Client: The target is the site-specific recombinase gamma delta resolvase, possibly a single domain of it, with this sequence: MRVAYVRVSTAEQNEERQLEALEHFNIERWYTEKVSGKNTNRPKLQEMLDFVREGDVVYVHDLSRLARSTKDLLSIVEQLDAKGVQLVSNKESIDTQTAAGKLMLTMKERLPNLKDRTC
The binder is a 73-residue minibinder, and the first reference is this starting design: DKEVMEEIIQEKLAEFARVFDAEVERKAAKMSGKEARRYRREHRRIKAKQRKFLRNMLEELLEDQAAELAAAQ

The two are predicted to dock like this:
């Protein structure tokens, strides 16, 4: 199933741009988060993560919609990978099913320890 | 030390470039000359976007390591 996650801080203009950018992917199910500056909870993201299963594809306009930090992003990507779920980001042109995408997914585990390199 | 971090970043960016380029060339080898040139041109732009994203990720991950080392002192 082709699933989209969309996060907007205010209503219409940002949402329309994201919807238009993802329109050609034939999205079958949409998860939309509408967050204010006071509420940073993302119940729709959790619903999507619980819903998706092996063979599904998650689409986002850009990775900043999915996560605010690299740590958060890699955590979400790890969950999707463990379930056999592909992630595609339109803006960054990142696809976790490619060899380069997989390398980026595992980068934390591939980094040398900084203490081993200091003199 | 920022020099050590940059060295690591360049090593990982080079690895990324090799992996990315190898996949592009494997796919391009099955295309006509005209299709292959268009495919390579398109993927140079994609590579640049992904390389930029990877560099930012590496900086964050290494800065987190440095912070953890300082906290362990």
């Amino acid at each position: 199933m082709r699933v989209a996650y969309v996060r907007v801080s205010t209503a219409e203009q940002n949402e329309e741009r994201q919807l238009e950018a993802l329109e050609h992917f034939n999205i079958e199910r949409w998860y939309t988060e509408k967050v204010s500056g006071k509420n940073t909870n993302r119940p729709k993201l959790q619903e999507m993560l619980d819903f998706v299963r092996e063979g599904d594809v998650v689409y986002v306009h850009d990775l900043s919609r999915l996560a605010r930090s690299t740590k958060d992003l890699l955590s979400i990507v790890e969950q999707l990978d463990a379930k056999g779920v592909q992630l595609v980001s339109n803006k960054e042109s990142i696809d976790t099913q490619t060899a380069a995408g997989k390398l980026m997914l595992t980068m934390k585990e591939r980094l040398p320890n900084l203490k081993d390199r200091t003199c | 030390d920022k020099e050590v971090m940059e060295e690591i970043i360049q090593e990982k960016l080079a690895e990324f470039a090799r992996v990315f380029d190898a996949e592009v060339e494997r796919k391009a080898a099955k295309m006509s000359g005209k299709e292959a040139r268009r495919y390579r041109r398109e993927h140079r732009r994609i590579k640049a976007k992904q390389r930029k994203f990877l560099r930012n990720m590496l900086e964050e991950l290494l800065e987190d390591q440095a912070a953890e080392l300082a906290a362990a002192q």
Every structure and binding effect discussed here is computed, not measured. The first mutant carries three swaps: D1S, K12Q and L54Y. What do the old residues touch, and what happens?

Consultant: D1, in the loop before the first helix, has no steady contact. K12, in the first helix, lies against the target's M107 and L111 and hydrogen-bonds to the backbone of its R110. L54, in the second helix, sits on the target's M104 and M107. The triple mutant is a better predicted binder and becomes the reference. Y54 keeps both methionines and adds the target's L103, while Q12 only grazes P112 and S1 only grazes T118. Binder E15 also loses its salt bridge with the target's R110. The larger, aromatic Y54 probably helps by covering more of the greasy helix, but the three swaps are not separated.

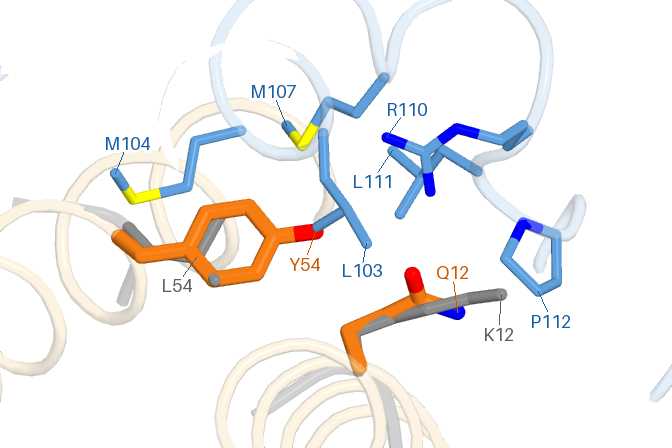
Close-up of L54Y and K12Q, with old side chains in gray, new ones in orange, and target residues L103, M104, M107, R110, L111 and P112 in blue. Each close-up shows one of several predicted models, with close polar atoms joined by dashes; only those that persist from model to model count as bonds in the text.

Client: On that reference, take V4Y, E23R and Q50M together. What is at stake?

Consultant: V4, near the start of the first helix, rests on the target's R117. E23, at that helix's far end, touches T98 and hydrogen-bonds to the backbone of A99. Q50, in the second helix, hydrogen-bonds to the backbone of S93 and touches I94 and M104. This mutant is predicted to bind far worse, and the reference stands. The model finds no placement it trusts, so there are no new contacts to read. One plausible factor is that methionine cannot replace the glutamine side chain's hydrogen bond, but any of the three swaps could be responsible.

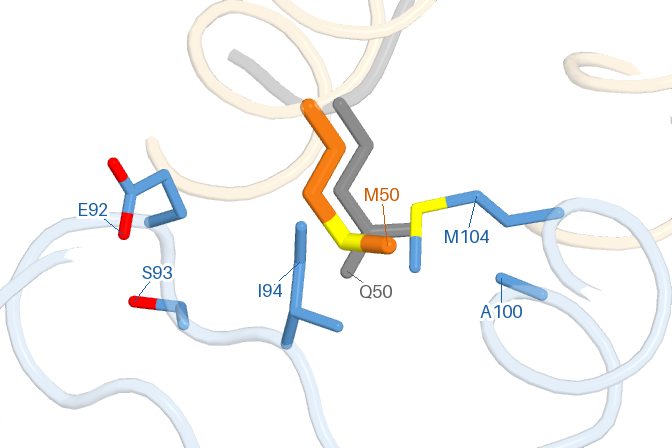
Close-up of Q50M, with target residues E92, S93, I94, A100 and M104.

Client: What about a different residue at 50, in a mutant with Q50Y, L58I and L69V?

Consultant: Q50 has the contacts just described. L58, also in the second helix, touches the target's M107, and L69, near that helix's end, covers L114 and K115. In silico, the mutant underperforms the reference by a wide margin, so nothing is carried forward. Y50 still reaches I94, but now touches A100 and hydrogen-bonds to the backbone of A100 and G101 instead of S93. I58 keeps M107, whereas V69 has no steady contact. Valine is smaller than leucine, which may explain the loss at 69. How much each swap costs is unknown.

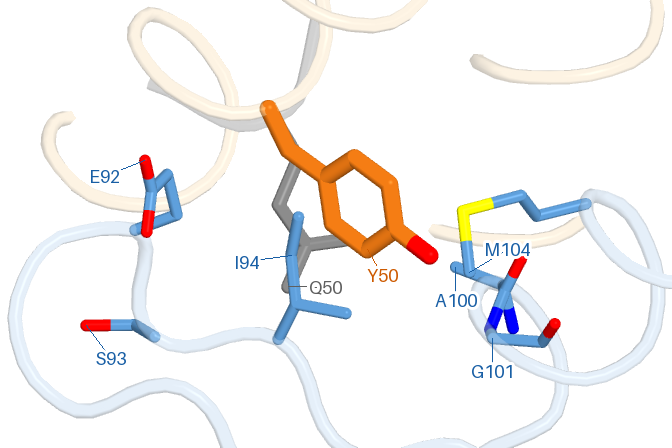
Close-up of Q50Y, with target residues E92, S93, I94, A100, G101 and M104.

Client: Now I8V, E23Q and Y54L, the last of which restores the starting residue at 54. What do those positions hold in the reference?

Consultant: I8, in the first helix, touches the target's P112 and R117. E23 holds T98 and the backbone of A99, and Y54 covers L103, M104 and M107. The mutant is a far poorer predicted binder, and the reference is unchanged. V8 keeps R117 but loses P112. Q23 makes the same contacts as E23. L54 touches A100 and L103 but neither methionine, perhaps because leucine is smaller than tyrosine. That fits a cost at 54, though the mutant doesn't isolate it.

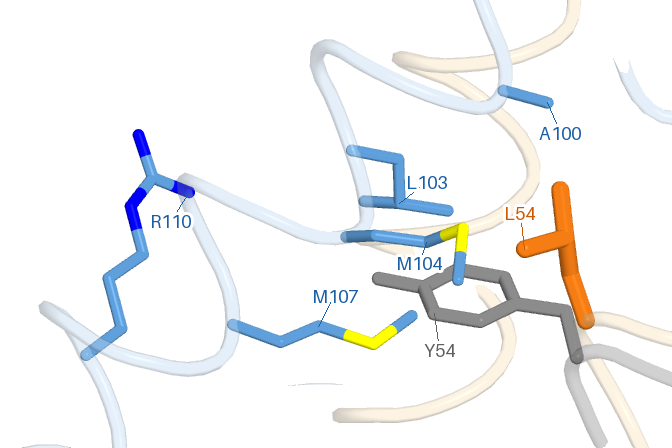
Close-up of Y54L, with target residues A100, L103, M104, M107 and R110.

Client: And F20Y, M57L and L62E?

Consultant: F20, in the first helix, touches the target's A100. M57, in the middle of the second helix, spans T70, L74, M104 and M107, and L62, further along, sits on L111 and L114. The mutant is predicted to bind worse, so the reference remains. Y20 still meets A100, but L57 keeps only T70 and M107, and E62 merely grazes L114. Nearby, binder Q65 loses its hydrogen bond to the backbone of P112, and L69 loses both of its contacts. A charged glutamate is likely a poor match for the two target leucines, although M57L may contribute too.

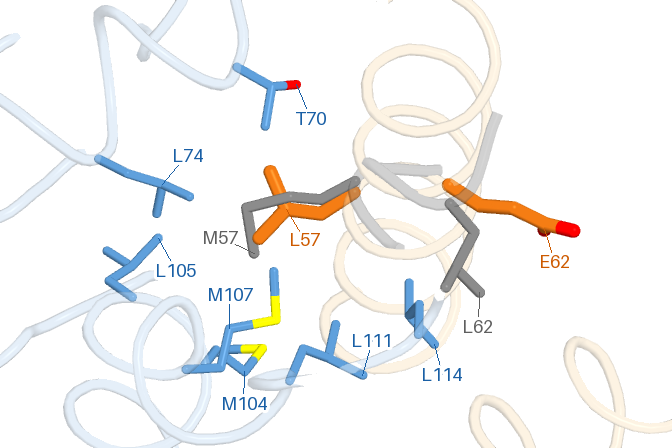
Close-up of M57L and L62E, with target residues T70, L74, M104, L105, M107, L111 and L114.

Client: How does a mutant with Y54R, E60G and D64W fare?

Consultant: Y54 covers L103, M104 and M107. E60 touches the target's T70 and hydrogen-bonds to it, while D64, one turn along the same helix, forms a salt bridge with K71. With all three replaced, the design does far worse in the predictions, and the reference holds. No trustworthy placement emerges, so the new side chains have no contacts to interpret. The swaps put a positive charge where an aromatic ring met greasy residues and remove two acidic side chains, which plausibly hurts. Their separate effects can't be told apart.

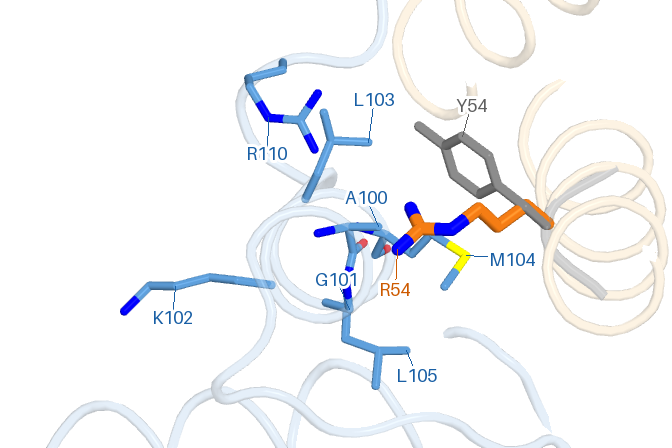
Close-up of Y54R, with the variant laid onto the earlier design's pose and target residues A100, G101, K102, L103, M104, L105 and R110.

Client: Consider E15N, E60M and E68L, which remove three acids.

Consultant: E15, in the first helix, only brushes the target's L103 in this reference. E60 has its hydrogen bond and contact with T70, and E68, late in the second helix, forms a salt bridge with K71. This mutant underperforms the reference in silico, which stays in place. N15 brushes L103 much as before, M60 only skims T70, and L68 has no steady contact. The likeliest reason is lost polar pairing, since neither methionine nor leucine can stand in for an acid beside T70 or K71.

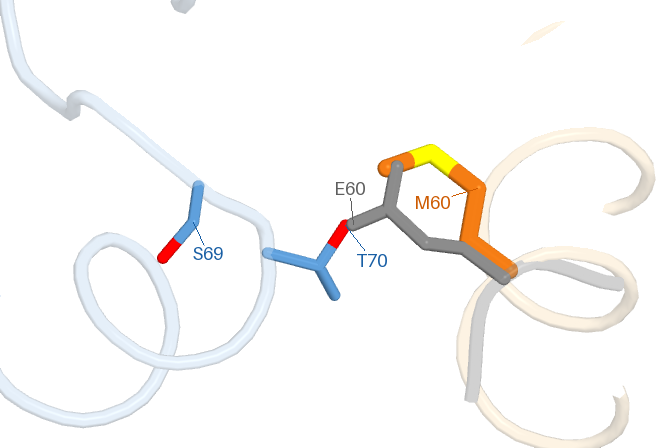
Close-up of E60M, with target residues S69 and T70.

Client: Does position 60 behave differently with a shorter acid? The mutant is E60D plus E11K.

Consultant: E60 is paired with T70 as before, and E11, in the first helix, has a salt bridge with the target's R117. The result is about level with the reference, which is kept. D60 retains both the contact and the hydrogen bond to T70. K11 has no steady contact, but binder E7 now forms a salt bridge with R117. That replacement pairing may be why reversing the charge at 11 shows so little net effect.

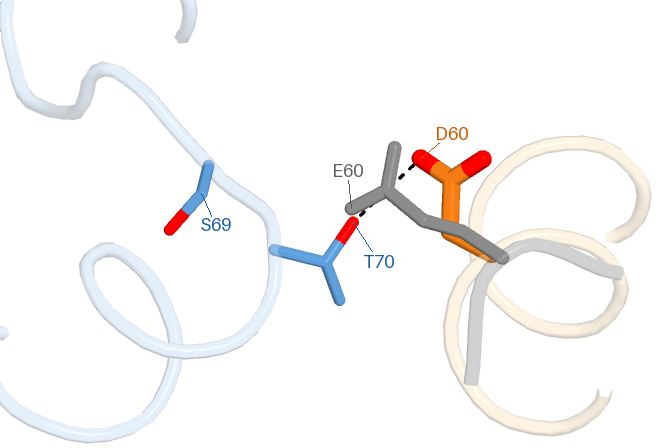
Close-up of E60D, with target residues S69 and T70.

Client: Next, V19S with F53M.

Consultant: V19, in the first helix, touches the target's A99, A100 and L103. F53, in the second, reaches L63, I94 and L105. The double mutant is a poorer predicted binder, and neither swap is kept. S19 holds only L103. M53 keeps I94 and gains E92, but loses L63 and L105. Both swaps give up greasy contact, and serine is smaller and more polar than valine, so a weaker predicted fit is unsurprising. The shares of the two swaps remain unknown.

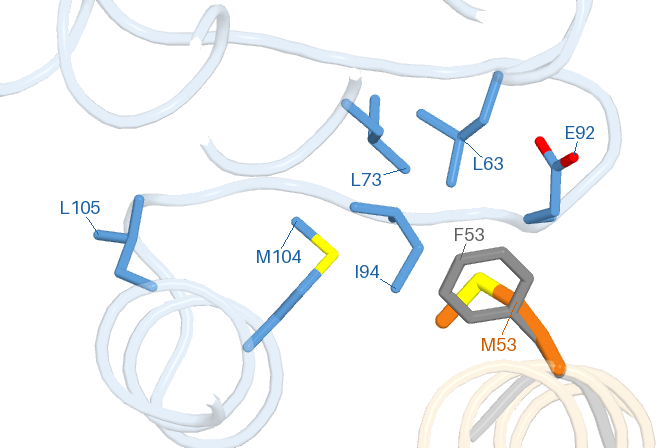
Close-up of F53M, with target residues L63, L73, E92, I94, M104 and L105.

Client: What do E11Y, D64E and Q65I do together?

Consultant: E11 pairs with R117 and D64 with K71, both on the target. Q65, in the second helix, touches L114 and hydrogen-bonds to the backbone of P112 and L114. The mutant scarcely differs from the reference in predicted binding, so the reference stays. Y11 has no steady contact, E64 still touches K71 but without the salt bridge, and I65 shifts to K115 and T118. Meanwhile, binder Q12 and Y54 each gain a hydrogen bond to R110. Those gains may offset the losses, though the balance is only an inference.

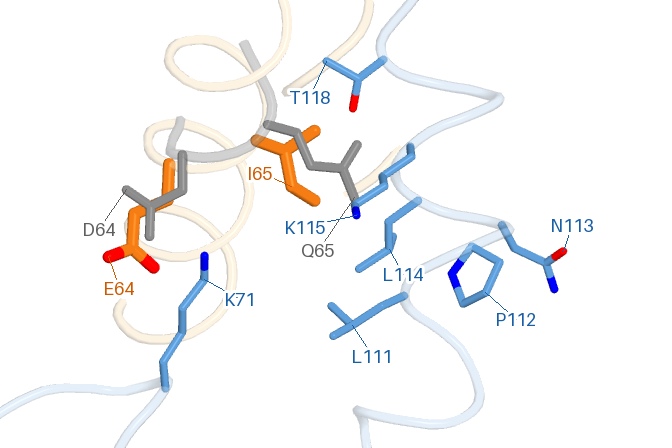
Close-up of Q65I and D64E, with target residues K71, L111, P112, N113, L114, K115 and T118.

Client: Then there is a mutant with I8Y, F16W and V19I, all in the first helix.

Consultant: I8 touches P112 and R117, F16 touches A100 and M104, and V19 touches A99, A100 and L103. Together the swaps are predicted to bind worse, leaving the reference as it is. Y8 keeps P112, adds L111 and hydrogen-bonds to the backbone of R110, but loses R117. W16 adds L103, while I19 loses it. Elsewhere, binder M5 loses L114 and E11 loses its salt bridge with R117. The larger side chains may disturb their neighbors, since several new contacts come with losses nearby.

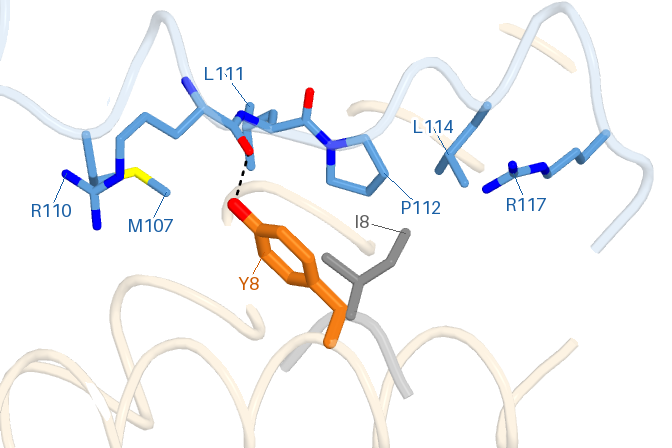
Close-up of I8Y, with target residues M107, R110, L111, P112, L114 and R117.

Client: And M5I with K49I?

Consultant: M5, early in the first helix, rests on the target's L114. K49, in the second helix, hydrogen-bonds to the side chain of S93. The pair outperforms the reference in silico and replaces it, so both isoleucines carry forward. I5 keeps L114, and I49 gives up S93 to lie against E92. These contacts don't clearly explain the gain, and the two swaps are not tested apart.

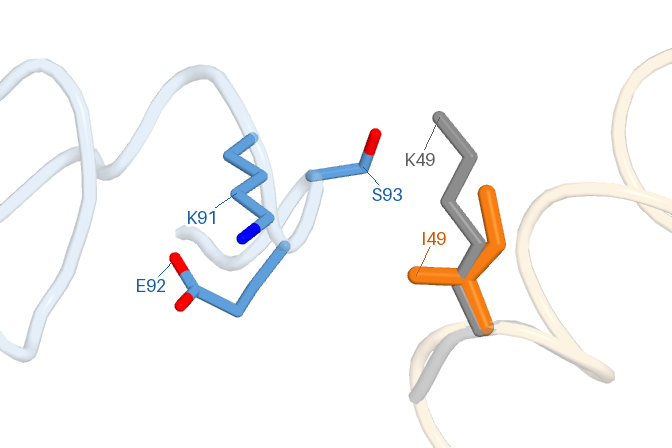
Close-up of K49I, with target residues K91, E92 and S93.

Client: On the new reference, what happens with three tryptophans, V4W, Q50W and Y54W?

Consultant: V4 touches R117, Q50 holds the backbone of S93 along with I94 and M104, and Y54 covers L103, M104 and M107. The mutant is predicted to bind much worse, and the reference survives. The model settles on no reliable placement, so no new contacts can be described. Three bulky side chains at once may simply be too much for this surface, but no single tryptophan can be blamed.

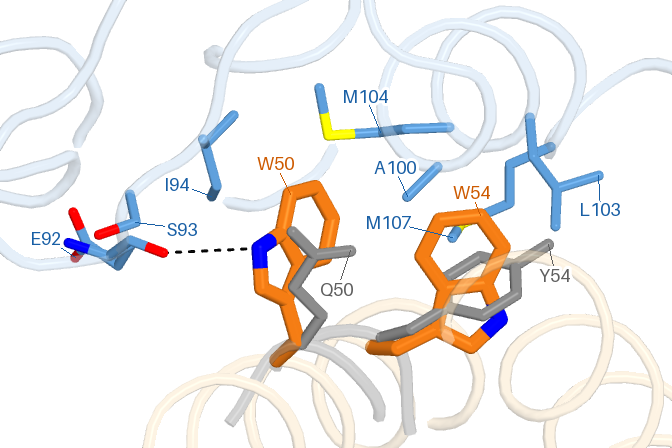
Close-up of Q50W and Y54W, with target residues E92, S93, I94, A100, L103, M104 and M107.

Client: Now A17D, V19K and F20V in the first helix. K19 would bring a positive charge.

Consultant: A17 has no steady contact. V19 touches the target's A99 and L103, and F20 touches A100. This mutant is a better predicted binder and becomes the reference with all three swaps. D17 still touches nothing steadily, and V20 keeps A100. K19 keeps L103 but lies close to the target's R110, a like charge that should not help by itself. However, binder E15 regains its salt bridge with R110, and that opposite-charge pairing may contribute to the gain. Which swap matters most is open.

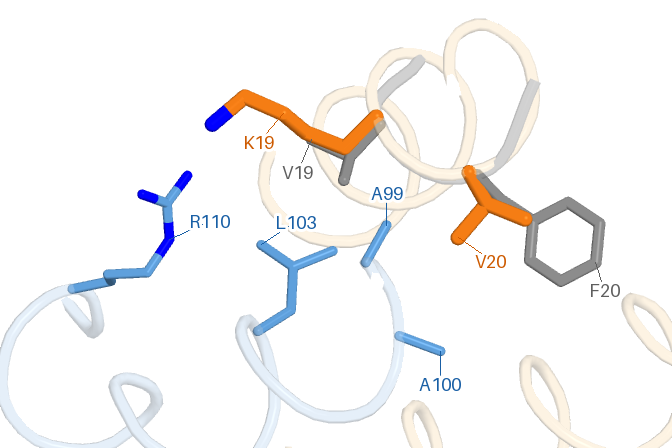
Close-up of V19K and F20V, with target residues A99, A100, L103 and R110.

Client: From there, E23T and M57N?

Consultant: E23 touches T98 and A99 and hydrogen-bonds to the backbone of A99. M57 lies on T70, M104 and M107. The double mutant falls far below the reference in predicted binding and is dropped. T23 only grazes L105. N57 leaves its old partners for S64 and R68, with a hydrogen bond to the backbone of A67, and binder Q50 loses I94 and A100. Polar asparagine is probably a poor substitute for methionine against the target's methionines, but E23T changes at the same time.

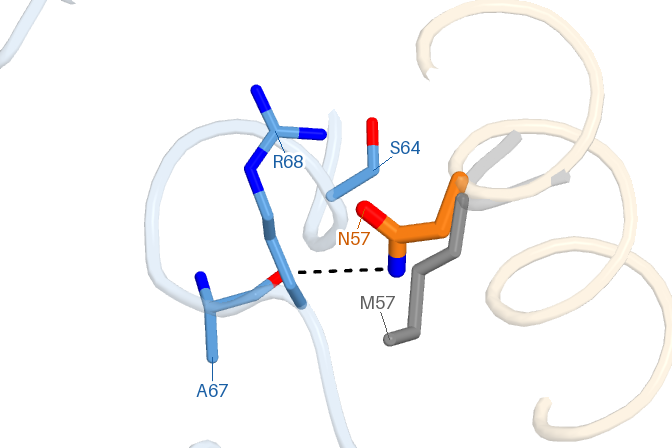
Close-up of M57N, with the old binder laid onto the new pose and target residues S64, A67 and R68.

Client: What about E11M, F16L and K19H?

Consultant: E11 has its salt bridge with R117, F16 touches A100 and L103, and K19 touches L103 near R110. The mutant is a poorer predicted binder, so the reference persists. M11 has no steady contact. L16 and H19 both keep their greasy contacts, and H19 is no longer flagged as a like charge beside R110. Leucine's smaller size may weaken the fit at 16, but the contacts don't settle the cause.

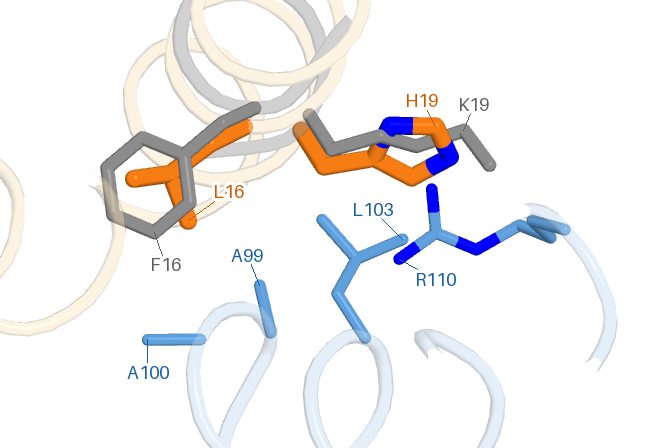
Close-up of F16L and K19H, with target residues A99, A100, L103 and R110.

Client: And I49S, L61V and L69V, all in the second helix?

Consultant: I49 lies against the target's E92, L61 touches T70, M107 and L111, and L69 covers L114 and K115. The mutant underperforms the reference by a large margin in silico, and none of its swaps is kept. S49 barely meets K91 and E92, V61 loses T70, and V69 loses L114. All three new side chains are smaller, so reduced coverage is a reasonable inference, with no way to divide the loss among them.

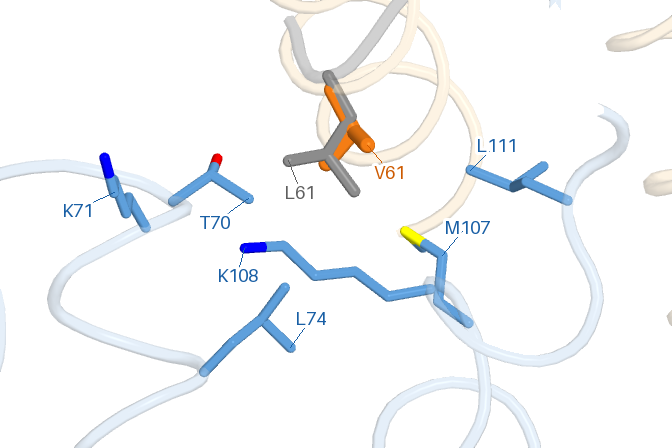
Close-up of L61V, with target residues T70, K71, L74, M107, K108 and L111.

Client: Which design stands as the overall best?

Consultant: The mutant that added A17D, V19K and F20V. It also carries D1S, M5I, K12Q, K49I and L54Y, and is a far better predicted binder than the starting design. Its full sequence is: SKEVIEEIIQEQLAEFDRKVDAEVERKAAKMSGKEARRYRREHRRIKAIQRKFYRNMLEELLEDQAAELAAAQ

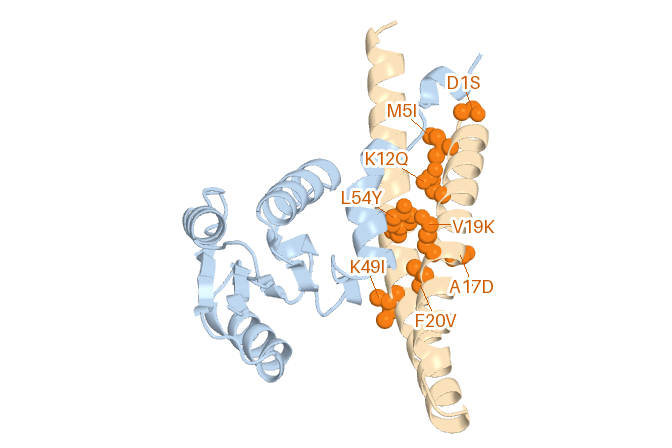
The whole final complex, with the target in pale blue, the binder in pale orange, and side chains that differ from the start shown as orange spheres.

Client: So what does this target want from a binder?

Consultant: The predictions favor two helices that cover a greasy strip on the target, running from A100, L103, M104 and M107 to L111 and L114, with polar pairing around it.

In the second helix, 54 favors tyrosine: the leucine, arginine and tryptophan mutants all fall far behind, though always with other swaps. Position 57 favors methionine over leucine or asparagine, and 53 favors phenylalanine over methionine. Leucine looks the safer choice at 61, 62 and 69, where shorter or charged replacements appear only in poorer mutants. Q50 is worth keeping for its hydrogen bond to the backbone of S93, since methionine, tyrosine and tryptophan all come with large predicted losses. Isoleucine at 49 accompanies a gain, and serine there a large loss.

In the first helix, isoleucine at 8 and phenylalanine at 16 look preferable to the alternatives tried. Position 20 accepts valine against A100. Lysine at 19 belongs to a better mutant, but its closeness to R110 argues against crediting it alone.

For charge, keep an acid at 60 beside T70: aspartate holds level, while methionine and glycine sit in poorer mutants. Acids at 64 and 68 suit K71, and E15 can pair with R110. E11 pairs with R117 but seems more replaceable, as lysine and tyrosine appear in mutants that hold level. E23 is best left alone, although the glutamine swap keeps its contacts and so doesn't explain why.

What to avoid, then, is charge or small polar groups against the greasy strip, shortened leucines at its edge, and several bulky swaps at once. Most of these lessons come from combined swaps, so they are leanings to test one position at a time.